# Side-chain swaps in an antibody against an HTH domain protein

The target was a helix-turn-helix (HTH) domain-containing protein from Chitinophagaceae, possibly one domain of a longer chain. The site lay mainly on its helices, with neighboring strands and loops, and mixed charged, polar and hydrophobic side chains.

Target sequence: MTTDIFDRIKRIDRLIQTKGTGTAGELAEKLCISRAQTYEYLNLMKDFGAPIKYCKYRQSYYYEEEGSFITSFINKRVLAERI

The binder was an antibody Fv, numbered sequentially along each chain.

Starting design: VH: QVQLTESGPGLVAPSQSLSITCTVSGFEDDDDLNHWVRQPPGKGLEWLVVIDDDDETDYNSALKSRLSISKDNSKSQVFLKMNSLQTDDTAMYYCARLGSRYYWGQGTTLTVSS VL: DIELTQSPATLSVTPGDSVSLSCRASQSPHVILHWYQQKSHESPRLLIKYFFIAPSGIPSRFSGSGSGTDFTLSINSVETEDFGMYFCQQSSDDPYTFGGGTKLEIK

Co-folded model of the target and the binder:
């Protein structure tokens, strides 16, 4: 369902912002989805421009540049970027 | 910019073991995953195994008892091993690096015949 | 296992025709459904990812759509270079699976 994808992206976004994802496998457990799905969501977020990196020492994904992935671009974030 | 090249034995007798090497060249994204996929002649694609940069693996459960995957990061190589080969293991074997980008090797043919 | 059923098995068309290829999943792949093209003696080529996103370099005549368990690849005005096999693929759950393929051939 389309709404499920946005909810999952939003939760991943929060975990990346707080550097609380863990490894891909640990993130999958937190989301109650497969490890395969987790990689696919991370790559989808990168396709939309999220600067996701992985830190082996912290064992977490993080944003290379401070920011937020706003699924509600519906929420006007893209319009603000054009100003 | 990423290129993958498979190399393997070509012809193997039944009950023997297979070892195929995938050499990955060029720049890569750390979140891309290394896959092995096979295609029997005239048939569709069958996923075999995946390994991530943390060496976590997922195997096709139907084949898991006969498969192993490993890497040598210093040589940018990924290895597929398969035991107890039978004639129905005859296929084109592809390695692929998939994720943010989608790179496939040219494949290497394995024929299992006496 | 998520089974992917592709139809039709073979589609015979004349260049310039527009076509739709169907992929039905036995359970929802949660949008993690991709389309590949494979020409004779070549490796698979990604055409569409996440059921609707065309990667850079894919001709605009290719498009994907779908929801739930029903997915469609559309080719507007088929060109001679488009003949070959088309596979859908899911990586929503283990094992990753491919559909059986649709062969697009010249009439």
């Amino acid at each position: 369902m389309t709404t499920d994808i946005f909810d999952r992206i939003k939760r991943i976004d929060r975990l990346i912002q707080t550097k609380g994802t863990g490894t891909a496998g640990e993130l999958a457990e937190k989301l109650c989805i497969s490890r395969a799905q987790t990689y696919e969501y991370l790559n989808l977020m990168k396709d939309f421009g999220a600067p996701i990196k992985y830190c082996k020492y912290r064992q977490s994904y993080y944003y290379e540049e401070e920011g937020s992935f706003i699924t509600s671009f519906i929420n006007k974030r893209v319009l603000a970027e054009r100003i | 910019q990423v290129q993958l090249t498979e190399s393997g034995p070509g012809l193997v007798a039944p009950s023997q073991s297979l070892s195929i090497t995938c050499t990955v060249s060029g720049f890569e994204d750390d979140d891309d995953l290394n896959h092995w996929v096979r295609q029997p002649p005239g048939k569709g694609l069958e996923w075999l195994v995946v390994i991530d940069d943390d060496d976590e693996t997922d195997y096709n459960s139907a084949l898991k008892s006969r498969l192993s995957i490993s890497k040598d990061n210093s040589k940018s190589q990924v290895f597929l091993k398969m035991n107890s080969l039978q004639t129905d293991d005859t296929a084109m074997y592809y390695c692929a690096r998939l994720g943010s980008r989608y790179y496939w090797g040219q494949g290497t043919t394995l024929t299992v015949s006496s | 296992d998520i089974e992917l059923t592709q139809s039709p098995a073979t589609l015979s068309v004349t260049p310039g025709d527009s076509v739709s290829l169907s992929c039905r999943a036995s359970q929802s792949p949660h949008v993690i459904l991709h389309w590949y093209q494979q020409k004779s003696h070549e490796s698979p080529r990604l055409l569409i990812k996440y059921f609707f996103i065309a990667p850079s370099g894919i001709p605009s005549r290719f498009s994907g759509s779908g929801s739930g368990t029903d997915f469609t690849l559309s080719i507007n005005s088929v060109e001679t270079e488009d003949f070959g096999m088309y596979f859908c693929q899911q990586s929503s759950d283990d094992p990753y699976t491919f559909g059986g393929g649709t062969k697009l051939e010249i009439k």

All structures were computed, and each reported effect reflects a model's assessment of the interface rather than a measurement.

## Light-chain Tyr96 to Arg

The first variant had arginine in place of light-chain Tyr96, which rested against target Ala36. Predicted binding after the swap was stronger, and the variant became the running best. Arginine kept the Ala36 contact, while light-chain Ser92 gained a backbone hydrogen bond to target Gln37 and heavy-chain Glu56 lost one to target Arg35. These shifts did not clearly explain the gain.

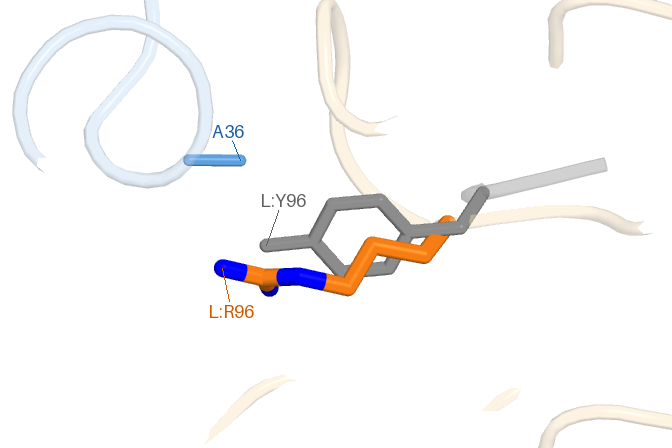
Arginine in place of light-chain Tyr96 near target Ala36, with the old side chain gray, the new one orange and the target blue. These views use one predicted model apiece and draw its polar contacts as dashes; the discussion ignores those that don't recur across predictions.

## Light-chain Lys49 and Ser92 to Asp

Aspartates went in place of light-chain Lys49, which formed a salt bridge with target Asp47, and Ser92, which hydrogen-bonded to target Ser34 and Gln37. Modeling suggested that the binder lost affinity, and both swaps were dropped. No reliable bound arrangement emerged. Setting a negative charge opposite Asp47 was a plausible cause, though neither swap was tested separately.

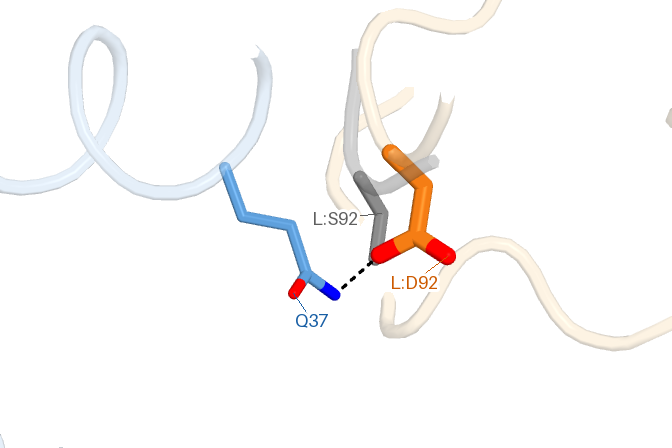
Aspartate in place of light-chain Ser92, with target Gln37.

## Heavy-chain Asp29 to Ser, light-chain Asp94 to Leu

This variant had serine in place of heavy-chain Asp29, which grazed target Lys53, and leucine in place of light-chain Asp94, which lightly touched target Ser34, Arg35 and Ala36. According to the model, it may well bind less tightly than the running best, and it was discarded. The antibody could not be placed with confidence. Both swaps removed negative charge near basic target residues, so even glancing contacts may have mattered electrostatically.

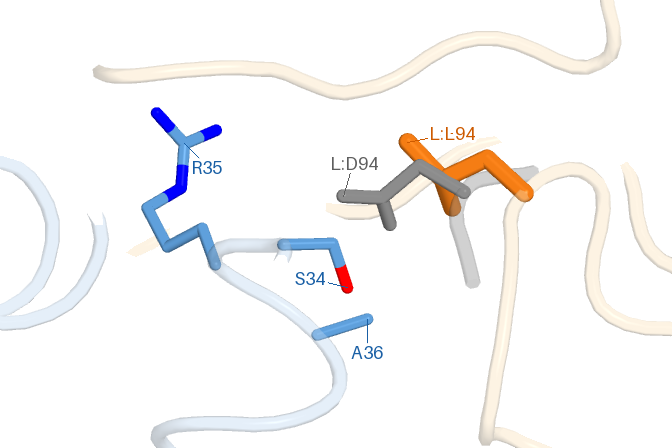
Leucine in place of light-chain Asp94, with target Ser34, Arg35 and Ala36.

## Heavy-chain Thr57 and Asp58 to Glu

Glutamates went in place of heavy-chain Thr57, which brushed target Arg35, and Asp58, which formed a salt bridge with it. The variant was expected to bind less tightly than the running best and was set aside. Its binding geometry was uncertain. Extra negative charge was evidently not enough, perhaps because the bridge depended on aspartate's shorter reach.

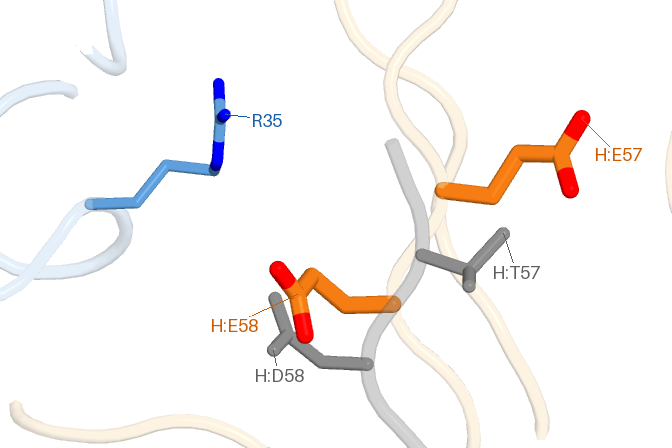
Glutamates in place of heavy-chain Thr57 and Asp58, with target Arg35.

## Heavy-chain Ser100 to Gly, light-chain Tyr50 and Ile53 to Leu

Glycine went in place of heavy-chain Ser100, and leucines in place of light-chain Tyr50 and Ile53. Ser100 had skimmed target Asn43 and Lys46, and Ile53 target Leu44. Tyr50 had hydrogen-bonded to target Glu40 and lain against Glu40 and Leu44.

Computed binding after these swaps was weaker, and none was kept. Leu50 retained only the Leu44 contact, while Gly100 and Leu53 remained marginal. Losing tyrosine's hydrogen bonds was a likely cost, although the three swaps could not be separated.

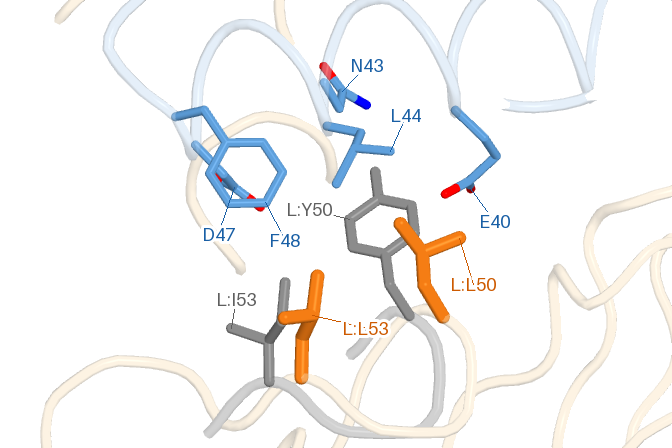
Leucines in place of light-chain Tyr50 and Ile53, with target Glu40, Asn43, Leu44, Asp47 and Phe48.

## Light-chain Ile32 to Phe and Ser91 to Gly

Phenylalanine went in place of light-chain Ile32, which contacted target Gln37 and Glu40, and glycine in place of light-chain Ser91, which hydrogen-bonded to Glu40. Modeling suggested that the binder gained affinity, and both swaps were carried forward.

Phe32 extended the packing to target Tyr41, while Gly91 gave up the hydrogen bond. Light-chain Tyr50 switched its hydrogen bonding from Glu40 to target Asp47, and heavy-chain Ser100 engaged target Asn43 and Lys46. The broad ring may have covered the helix better, with glycine making room.

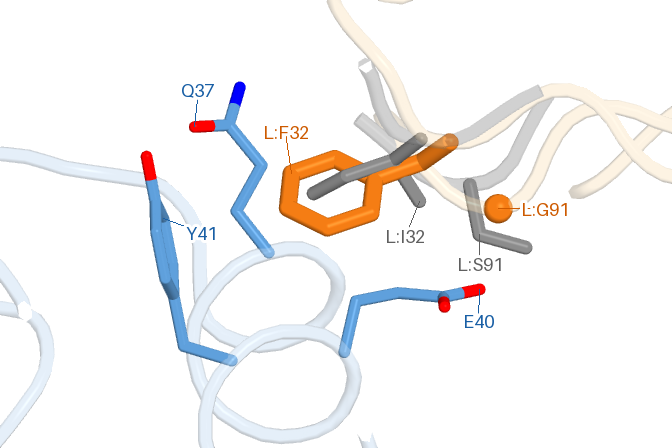
Phenylalanine and glycine in place of light-chain Ile32 and Ser91, with target Gln37, Glu40 and Tyr41.

## Heavy-chain Asp53 to Ile, light-chain Phe51 to Tyr and Ile53 to Leu

Isoleucine went in place of heavy-chain Asp53, which had a backbone hydrogen bond to target Lys56. The light chain received tyrosine in place of Phe51, which had no lasting target contact, and leucine in place of Ile53, which now lay against target Phe48. Judged by the model, this variant may well bind more tightly, and it became the running best.

Heavy-chain Ile53 kept the backbone bond and added packing against target Tyr54, while neither new light-chain residue held a contact. Nonpolar contact with the Tyr54 ring was the likeliest benefit, though it was not isolated.

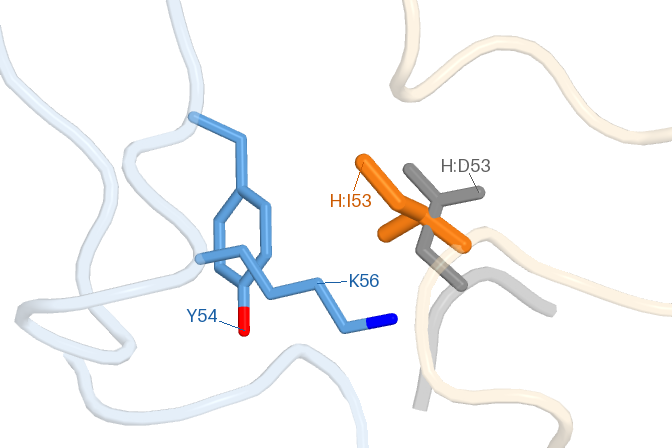
Isoleucine in place of heavy-chain Asp53, with target Tyr54 and Lys56.

## Light-chain Tyr50 to Phe and Ala54 to Gly

Phenylalanine went in place of light-chain Tyr50, which hydrogen-bonded to target Asp47 and the Leu44 backbone. Glycine went in place of light-chain Ala54, which had no persistent target contact. The variant was predicted to bind less tightly than the running best and was dropped.

Phe50 lay against target Glu40 and Leu44 without hydrogen bonds, and heavy-chain Ser100 lost its bond to Asp47. Together with the earlier leucine variant, this suggested that the tyrosine hydroxyl mattered, though both variants carried other swaps.

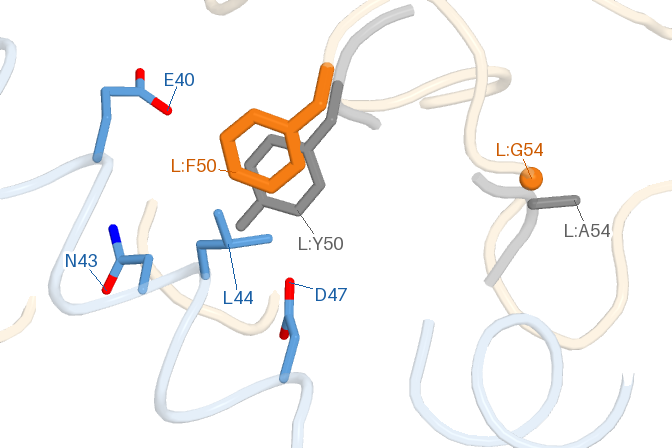
Phenylalanine and glycine in place of light-chain Tyr50 and Ala54, with target Glu40, Asn43, Leu44 and Asp47.

## Light-chain Ser92 to Tyr

Tyrosine went in place of light-chain Ser92, which hydrogen-bonded to target Ser34 and Gln37. Modeled binding after the swap was weaker, so serine stayed. Tyr92 met Gln37 through packing and a backbone bond, but serine's side-chain bond and the Ser34 link disappeared. Light-chain Phe32 also shifted from Gln37 toward target Leu44. The position apparently suited a small, neutral, polar residue, consistent with the earlier aspartate variant.

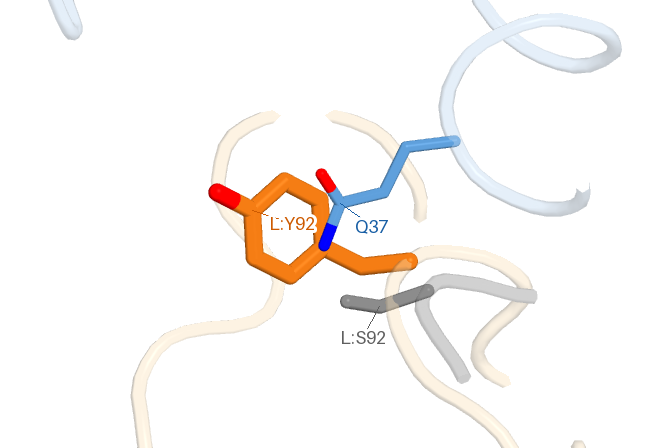
Tyrosine in place of light-chain Ser92, with target Gln37.

## Heavy-chain Asp54 to Val, light-chain Pro95 to Glu

Valine went in place of heavy-chain Asp54, which touched and hydrogen-bonded to target Tyr54. Glutamate went in place of light-chain Pro95, which had no regular target contact. Modeling suggested that the binder gained affinity, and both swaps joined the running best.

Val54 nestled against target Thr23 and Tyr54. Glu95 held no contact, but neighboring light-chain Asp94 gained hydrogen bonds to the backbone of target Arg35 and Ala36, and heavy-chain Glu56 formed a salt bridge with Arg35. Better nonpolar packing, a loop freed of proline, or both could have been responsible.

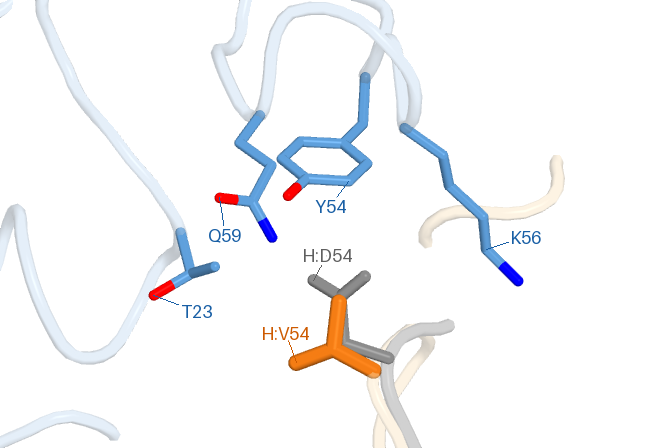
Valine in place of heavy-chain Asp54, with target Thr23, Tyr54, Lys56 and Gln59.

## Heavy-chain Asn34 to Ile

Isoleucine went in place of heavy-chain Asn34, which made no sustained contact with the target. In the model's view, this variant may well bind as tightly as the running best, and it was not adopted. Isoleucine also stayed clear of the target, which probably explained the unchanged result.

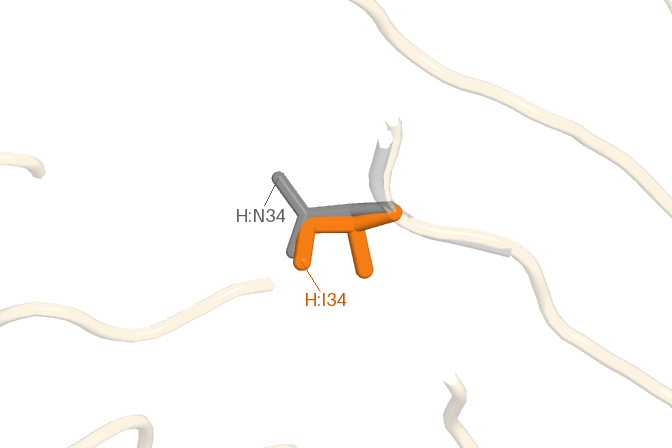
Isoleucine in place of heavy-chain Asn34, with no target residue near enough to draw.

## Heavy-chain Leu33 to Pro, Glu56 to Ile and Tyr102 to Thr

The heavy chain received proline in place of Leu33, isoleucine in place of Glu56 and threonine in place of Tyr102. Leu33 had rested on target Tyr39, Glu56 had paired with target Arg35, and Tyr102 had no stable contact. The variant was expected to bind about as well as the running best, which was retained.

Pro33 still met Tyr39, and Ile56 lay along Arg35. Heavy-chain Asp52 also lost its Arg35 bridge, but new bridges from light-chain Asp94 to Arg35 and heavy-chain Asp32 to target Lys46 may have compensated.

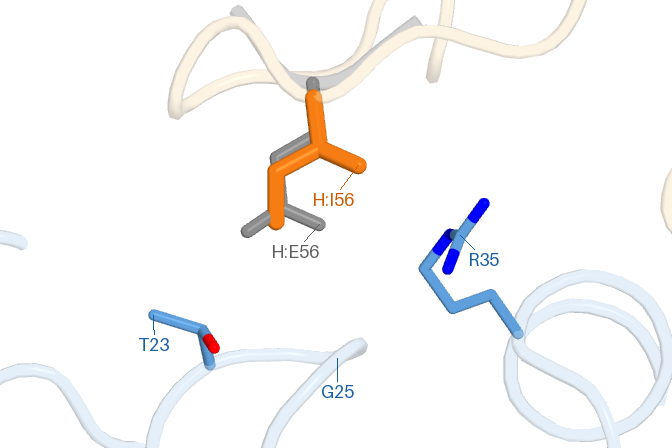
Isoleucine in place of heavy-chain Glu56, with target Thr23, Gly25 and Arg35.

## Heavy-chain Leu33 to Pro and Glu56 to Ile

Proline in place of heavy-chain Leu33, at target Tyr39, and isoleucine in place of heavy-chain Glu56, at target Arg35, were then tried with Tyr102 intact. Predicted binding was about the same as for the running best, and neither was kept. The new residues packed as in the preceding variant, and heavy-chain Asp32 again reached target Lys46. The comparison implied that the swap at 102 had mattered little.

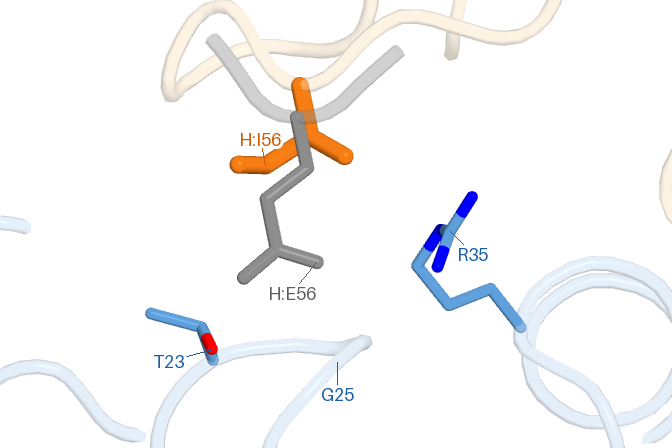
Isoleucine in place of heavy-chain Glu56, shown beside target Thr23, Gly25 and Arg35.

## Heavy-chain Glu28 to Ser, light-chain Val31 to Pro

Serine went in place of heavy-chain Glu28, which held no target contact, and proline in place of light-chain Val31, which grazed target Ile5. Modeling suggested that the binder retained its affinity, and the running best stood. Pro31 sat more firmly against Ile5, but this contact was perhaps too peripheral to matter.

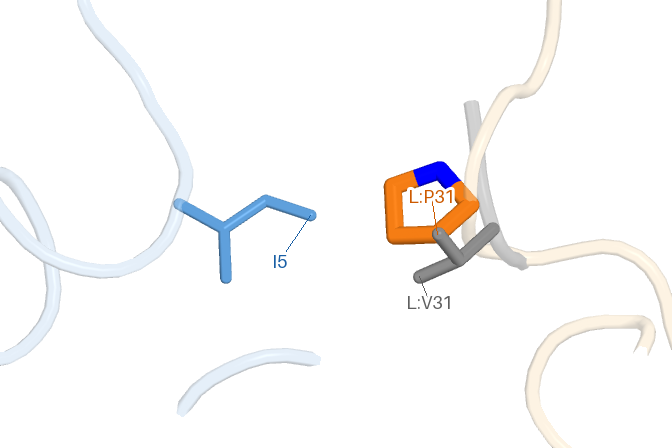
Proline in place of light-chain Val31, with target Ile5.

## Heavy-chain Arg101 to Pro, light-chain Val31 to Pro and Asp93 to Ser

Prolines went in place of heavy-chain Arg101 and light-chain Val31, and serine in place of light-chain Asp93. Arg101 had no consistent contact, while Val31 and Asp93 brushed target Ile5 and Ala36, respectively. By prediction, this variant may well bind as tightly as the running best, and it was not taken forward. Pro31 reached target Ile5 and Ile83, but heavy-chain Ser100 and light-chain Ser92 lost backbone bonds to target Asn43 and Gln37, possibly offsetting that packing.

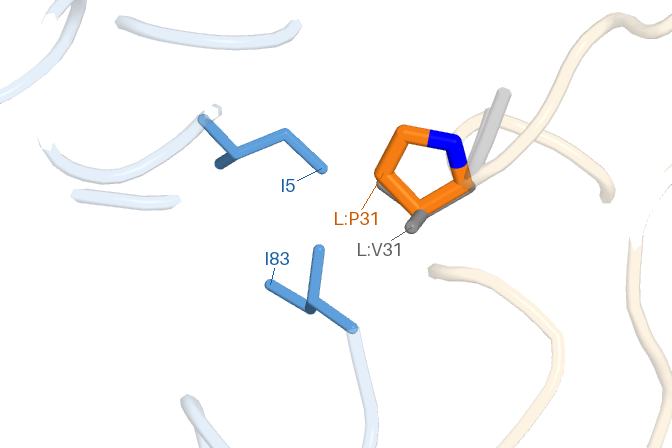
Proline in place of light-chain Val31, with target Ile5 and Ile83.

## The overall best design

The best design carried heavy-chain Ile53 and Val54 with light-chain Phe32, Tyr51, Leu53, Gly91, Glu95 and Arg96. Its interface was modeled with confidence, and its predicted binding was far stronger than that of the starting design.

Final design: VH: QVQLTESGPGLVAPSQSLSITCTVSGFEDDDDLNHWVRQPPGKGLEWLVVIDIVDETDYNSALKSRLSISKDNSKSQVFLKMNSLQTDDTAMYYCARLGSRYYWGQGTTLTVSS VL: DIELTQSPATLSVTPGDSVSLSCRASQSPHVFLHWYQQKSHESPRLLIKYYFLAPSGIPSRFSGSGSGTDFTLSINSVETEDFGMYFCQQGSDDERTFGGGTKLEIK

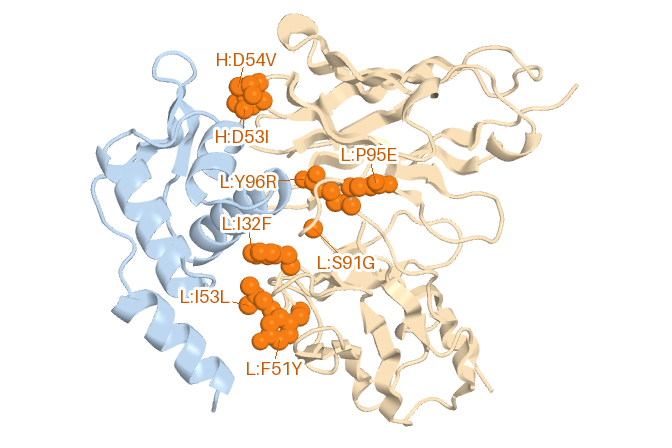
The final complex, with the target pale blue, the binder pale orange and side chains that differ from the start as orange spheres.

## What the target wanted from a binder

The predictions favored acidic residues facing the target's basic ones: heavy-chain Asp29 and Asp31 at Lys46, and heavy-chain Asp52 and Asp58 at Arg35, where position 56 was more tolerant. Target Asp47 suited a positive partner, light-chain Lys49, and hydroxyl donors, light-chain Tyr50 and heavy-chain Ser100. Light-chain His34 bonded to target Glu40, and light-chain Ser92 and Asp94 held the target from Ser34 to Gln37.

Hydrophobic side chains were favored near the target's tyrosines: light-chain Phe32 at Tyr41, heavy-chain Ile53 and Val54 at Tyr54, and heavy-chain leucine or proline at 33 against Tyr39. Arginine was preferred to tyrosine at light-chain 96.

The predictions argued against bulk at light-chain 92. Less certainly, because the swaps came in groups, they disfavored acids at light-chain 49 and 92, loss of the light-chain Tyr50 hydroxyl, glutamates at heavy-chain 57 and 58, and removal of heavy-chain Asp29 together with light-chain Asp94. Extra packing near target Ile5 brought no evident benefit.